Mutating a nanobody against an AfsR/SARP family regulator

The nanobody covers a largely helical surface of a bacterial AfsR/SARP family transcriptional regulator, where nonpolar side chains lie among polar and charged ones. A prediction model supplies every structure and outcome here, and nothing is measured.

Target: MGRPVGFFERERYRQLRLHALEDMCARRRDQSRYADALRLGLLAVQSEPLRETAHRQVMQVHLAEGNAGEALRQYDGFRRLLQAELGLPPSSAMRSLVDDVRHSGP

Starting nanobody: QVQLVESGGGSVQAGGSLRLSCAASGNTSRIYAMGWFRQGPGKEREGVASILTLFGYTYYTDSVKGRFTISQDNAKNTIYLQMNSLKPEDTAMYFCAGTKRFIVLPLEEEDIEYWGRGTQVTVSS

The predicted pose of the binder on its target:
Amino acid sequence: MGRPVGFFERERYRQLRLHALEDMCARRRDQSRYADALRLGLLAVQSEPLRETAHRQVMQVHLAEGNAGEALRQYDGFRRLLQAELGLPPSSAMRSLVDDVRHSGP
Amino acid sequence: QVQLVESGGGSVQAGGSLRLSCAASGNTSRIYAMGWFRQGPGKEREGVASILTLFGYTYYTDSVKGRFTISQDNAKNTIYLQMNSLKPEDTAMYFCAGTKRFIVLPLEEEDIEYWGRGTQVTVSS
Repeated sequence: MGRPVGFFERERYRQLRLHALEDMCARRRDQSRYADALRLGLLAVQSEPLRETAHRQVMQVHLAEGNAGEALRQYDGFRRLLQAELGLPPSSAMRSLVDDVRHSGP
Repeated sequence: QVQLVESGGGSVQAGGSLRLSCAASGNTSRIYAMGWFRQGPGKEREGVASILTLFGYTYYTDSVKGRFTISQDNAKNTIYLQMNSLKPEDTAMYFCAGTKRFIVLPLEEEDIEYWGRGTQVTVSS
């Protein structure tokens, strides 16, 4: 006789899945499998669109591929989404990453 | 409260090009995905191309890859479909579509909240 999984168990599984997707994304990125990495990062974004770490993983894939413009587009999309849904800015860590990207080019 | 208006349809010979436009007006904030669907004579409506508006990621159905390009101008709340190397089988009514739901591409008909009236594209041999 099984009882339904409680809220804390469902949330625990959801958090484990999100961490797994982000870890897999990072591993595929480190293997230079950028299309696979991007797909996994975007699955994490779709599962939780307001999750900053998911968007950061996608940005890191773009940066590893040499596509700074795409990384900045991902950031701007997240910033606009976060503003629209919660009225909040991205974290200072995320903003610092963007500043580093902007200042590392020519 | 969102209106989508297509333009740019018409008749061309095979091998020709057309550019469709779809302007969104009204309460257009938080439209997170837009795209193009088409319905040919006697066929079901099918997705052609779609875009995540905040991020710029795109999808194309296989039959149009390399020939069609979806793009956007965020300042004008407008998406475009550049259709090159047109074939008679591309003949269809083309509909602009959009949603305020955040989705993973491709944009599917079940995701659509807003439809345009459509613009006819006719490709003759």

Numbering runs sequentially along each chain and follows no antibody scheme. The binder's CDR1 meets the target around L81 and E85, CDR2 spans the helices bearing L42, H62 and Q74, and CDR3 reaches V45, Q46 and P49. All mutations are in the binder, and each mutant is compared with the working design, the best so far.

1. F55W enlarges a CDR2 ring that rests against target H55, Q74 and G77. The mutant is predicted to perform on par with the working design, so F55 stays. Tryptophan keeps these contacts and hydrogen bonds to the Q74 backbone, but binder R30 loses target A84 and binder L54 loses target R80. The gain and losses may cancel.

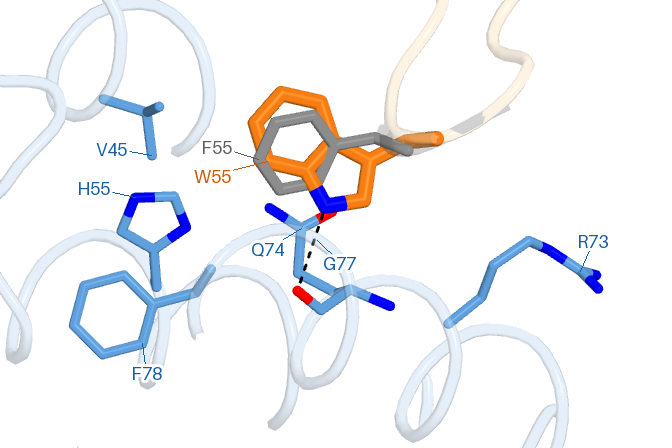
F55W beside target H55, Q74 and G77, with the old side chain gray, the new one orange and target residues blue. Each close-up shows one of several predicted models, with close polar atoms joined by dashes; the description keeps to bonds found in a majority of the models.

2. L54H/G56A changes CDR2, where L54 lies against target G77, R80 and L81, and G56 grazes target R73. The pair is expected to weaken binding and is dropped. The model finds no reliable placement for the mutant. Histidine may be too polar for leucine's site, or alanine may restrict the loop; the effects cannot be separated.

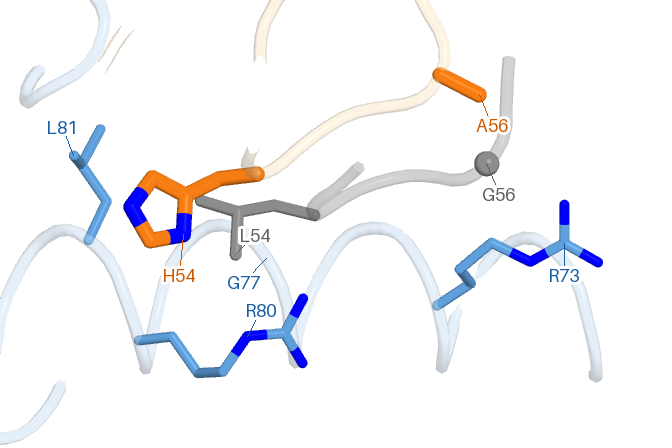
L54H/G56A with target R73, G77, R80 and L81.

3. L54V/I103E shortens the same leucine and puts a charge on CDR3 position 103, where isoleucine only brushes target Q46. This is likely a far poorer binder, and it is set aside. Its position on the target is uncertain. Valine may fall short of target L81, but the glutamate could equally be responsible.

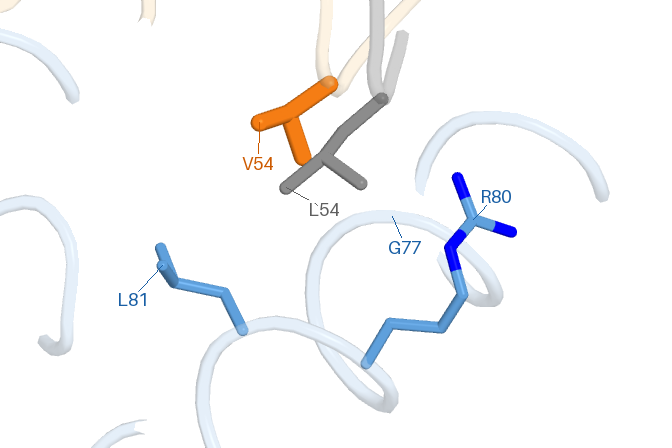
L54V with target G77, R80 and L81.

4. Y32V/G56S replaces a CDR1 tyrosine that touches target L81 and hydrogen bonds to E85, along with the glycine near target R73. Introducing them lowers predicted binding sharply, so neither is kept. No dependable pose emerges. Valine cannot make tyrosine's hydrogen bond, a plausible cost, though serine may contribute.

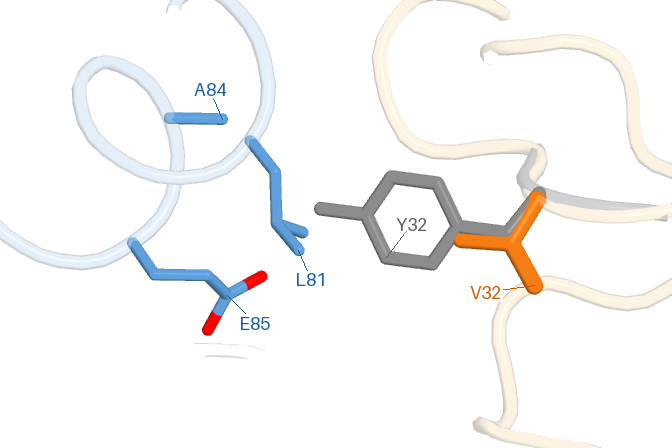
Y32V laid onto the earlier design's pose, with target L81, A84 and E85.

5. Consider F55Q, which swaps the ring against target H55, Q74 and G77 for a polar amide. It worsens modelled binding greatly and is discarded. The model cannot settle on a complex. This single mutation suggests that the site needs a substantial nonpolar surface.

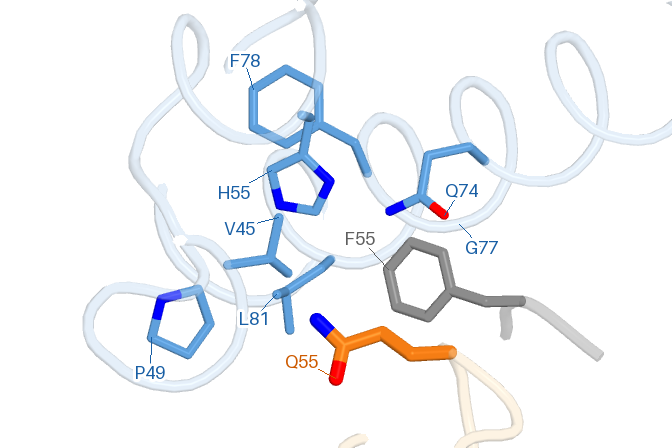
F55Q with target H55, Q74, G77 and F78.

6. G56F/Y57R adds bulk near target R73 and replaces a CDR2 tyrosine that contacts target L38 and L42 and hydrogen bonds to H62 and Q74. Predicted binding worsens severely, and the working design stands. No trustworthy pose is found. Arginine may suit the target's leucines poorly, or phenylalanine may crowd the loop.

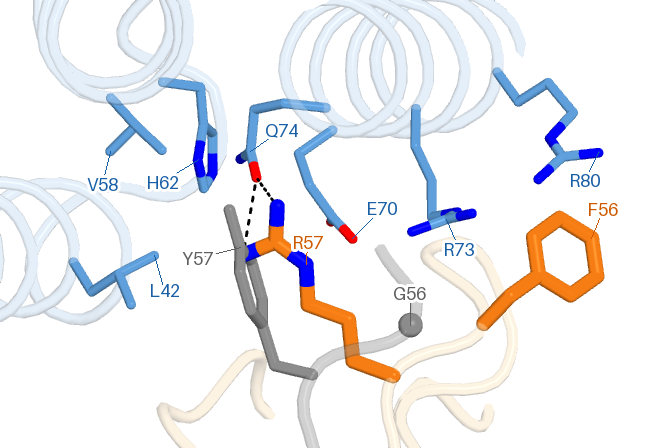
G56F/Y57R with target L42, H62, R73 and Q74.

7. F55L puts an aliphatic side chain where the ring meets target H55, Q74 and G77. The mutant performs about as well in the prediction, and F55 remains. The pose shifts, with leucine touching target G77 and L81. Binder Y32, L52 and Y57 gain target P49, Q46 and V45, respectively. Meanwhile the Y32 hydrogen bond to target E85, the Y57 bond to target H62 and the R30 contact with target A84 disappear. New packing seems to offset these losses.

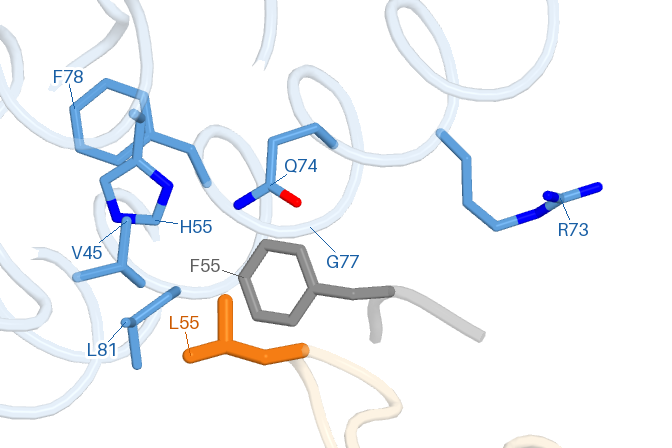
F55L with target H55, Q74, G77 and L81.

8. K100R/E109D makes two charge-preserving swaps in CDR3, at residues with no steady target contact. It is expected to improve binding and becomes the working design. Neither new residue holds a target contact, so contacts do not explain the gain. The loop's shape may benefit, but neither mutation can be credited alone.

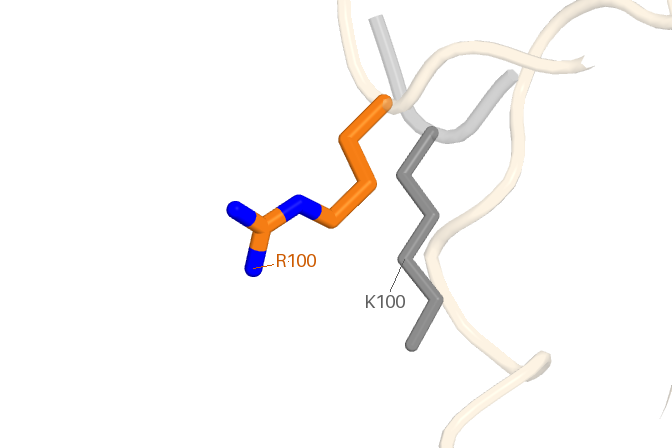
K100R, with no target residue close enough to draw.

9. F55W now enters a design in which F55 touches target H55, Q74, G77 and F78 and hydrogen bonds through its backbone to R73. The result is likely a poorer binder, so F55 stays. Tryptophan retains the R73 bond and adds one to the Q74 backbone, but loses F78. Binder L54 loses target R80, and binder F102 trades target V45 for L81. The larger ring may disturb neighboring packing.

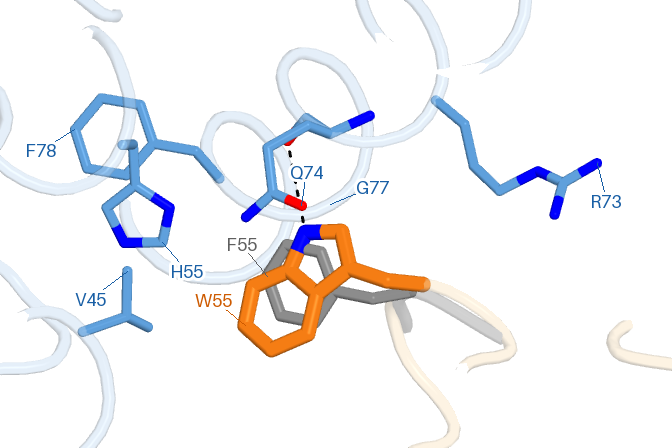
F55W with target H55, R73, Q74, G77 and F78.

10. L107S makes a CDR3 residue with no lasting target contact small and polar. Introducing it raises predicted binding, and it joins the working design. Serine also stays clear of the target, but binder F102 gains target L81. The benefit is probably indirect, perhaps through how CDR3 sits.

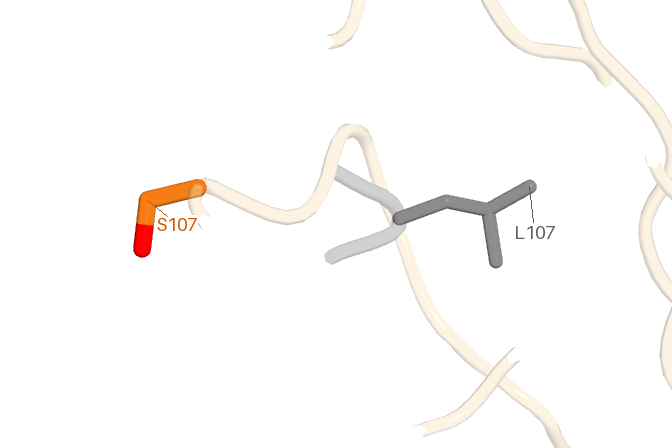
L107S, with the old binder laid onto the new pose and no target residue close enough to draw.

11. Consider F55W with S107 present, where F55 still touches target H55, Q74, G77 and F78 and bonds to R73. It tends to leave modelled binding alone and is not adopted. Tryptophan loses F78 and the R73 bond, but gains target V45 and a bond to the Q74 backbone, while binder L54 gains target G77. Its effect seems to depend on the surrounding design, without ever giving a net advantage.

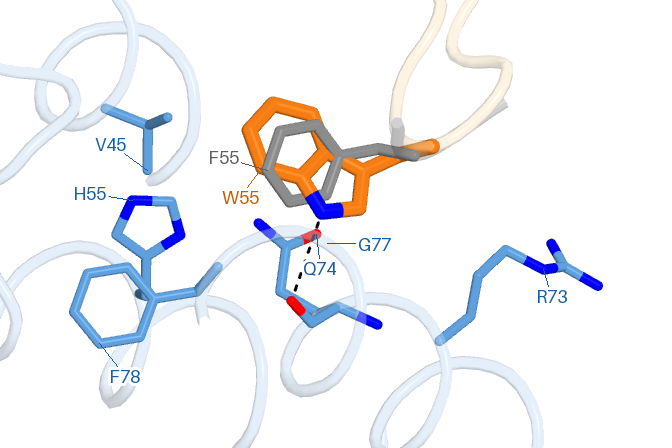
F55W with target V45, H55, Q74, G77 and F78.

12. F55Y adds a hydroxyl to that same ring. Predicted binding worsens, and phenylalanine is retained. Tyrosine keeps target H55, Q74 and G77 but loses F78 and the R73 bond. Tryptophan has just tolerated those losses, so the difference may be that the hydroxyl finds no compensating hydrogen bond.

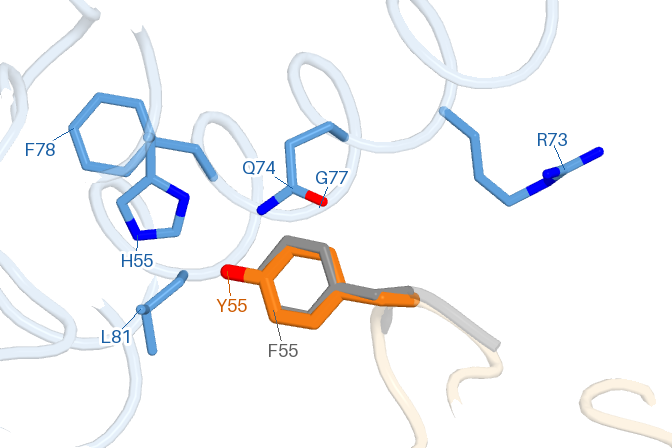
F55Y with target H55, Q74, G77 and F78.

13. R30H/Y32D changes CDR1, where R30 forms a salt bridge with target E85, and Y32 hydrogen bonds to it while touching L81. The mutant performs far worse in the prediction and is dropped. The model cannot place it reliably. Histidine is mostly neutral and aspartate could repel E85, so either or both may be responsible.

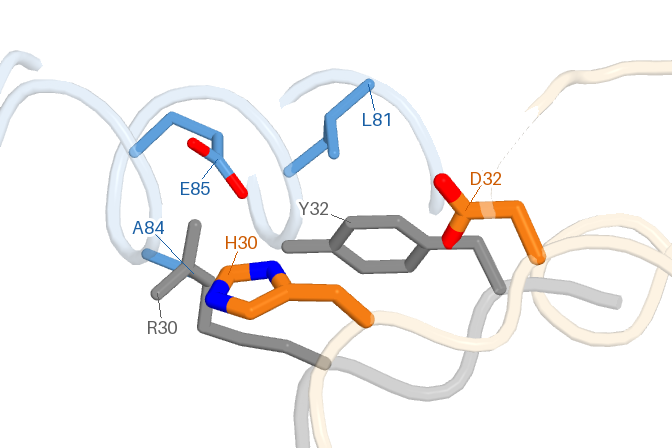
R30H/Y32D with target L81, A84 and E85.

14. Y57D replaces the tyrosine spanning target L38, L42, H62 and Q74. It is expected to weaken binding greatly, and Y57 stays. No convincing pose results. A short, charged side chain probably cannot cover the leucines or reach tyrosine's hydrogen-bond partners.

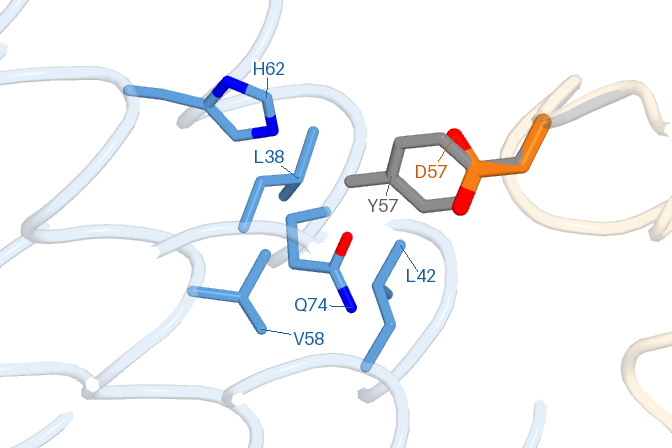
Y57D laid onto the earlier design's pose, with target L38, L42, H62 and Q74.

15. F102L shrinks a CDR3 side chain that touches target V45, P49 and L81. This is likely a better binder, and it becomes the working design. Leucine retains only P49, so the contacts do not account for the improvement. A smaller nonpolar group may simply fit with less strain.

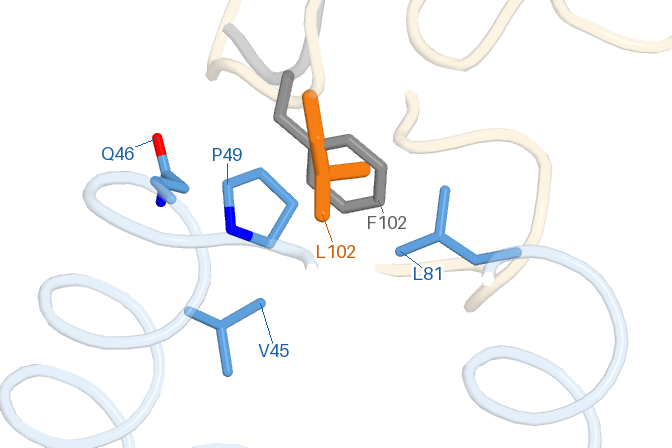
F102L with target V45, P49 and L81.

16. L102H puts a polar ring in place of the leucine against target P49. Introducing it lowers predicted binding steeply, so L102 remains. Histidine still touches P49, while binder Y57 loses target L38. Since phenylalanine is tolerated here, polarity is a likelier problem than ring shape.

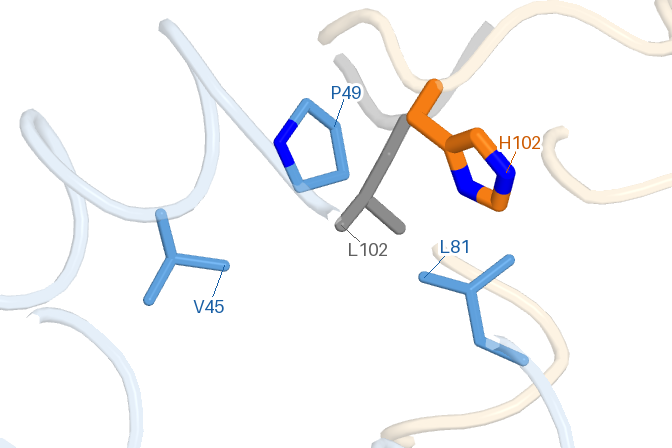
L102H with target V45, P49 and L81.

The best design carries K100R/F102L/L107S/E109D, all in CDR3. It is predicted to bind far better than the starting nanobody, with a confidently modelled interface.

Final nanobody: QVQLVESGGGSVQAGGSLRLSCAASGNTSRIYAMGWFRQGPGKEREGVASILTLFGYTYYTDSVKGRFTISQDNAKNTIYLQMNSLKPEDTAMYFCAGTRRLIVLPSEDEDIEYWGRGTQVTVSS

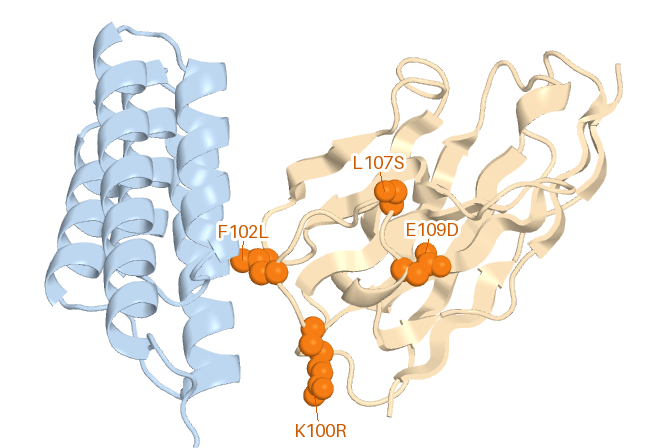
The final complex, with the target pale blue, the binder pale orange and side chains that differ from the start as orange spheres.

For this target, the predictions favor a binder with Y57, whose ring covers target L38 and L42 and which hydrogen bonds to H62 and Q74. They favor a nonpolar residue at binder position 55, against target H55, Q74, G77 and F78; phenylalanine serves, and neither leucine nor tryptophan improves on it. At binder position 102, beside target P49, leucine is preferred. Binder R30 and Y32 engage target E85, L54 covers target R80 and L81, and V104 holds target Q46. Keeping these and G56 is prudent, although V104 is untested and the others change only in pairs.

The predictions disfavor glutamine or tyrosine at binder position 55, aspartate at 57 and histidine at 102. Away from the contacts, they favor S107 and the R100/D109 pair, so CDR3 residues that do not touch the target also deserve attention.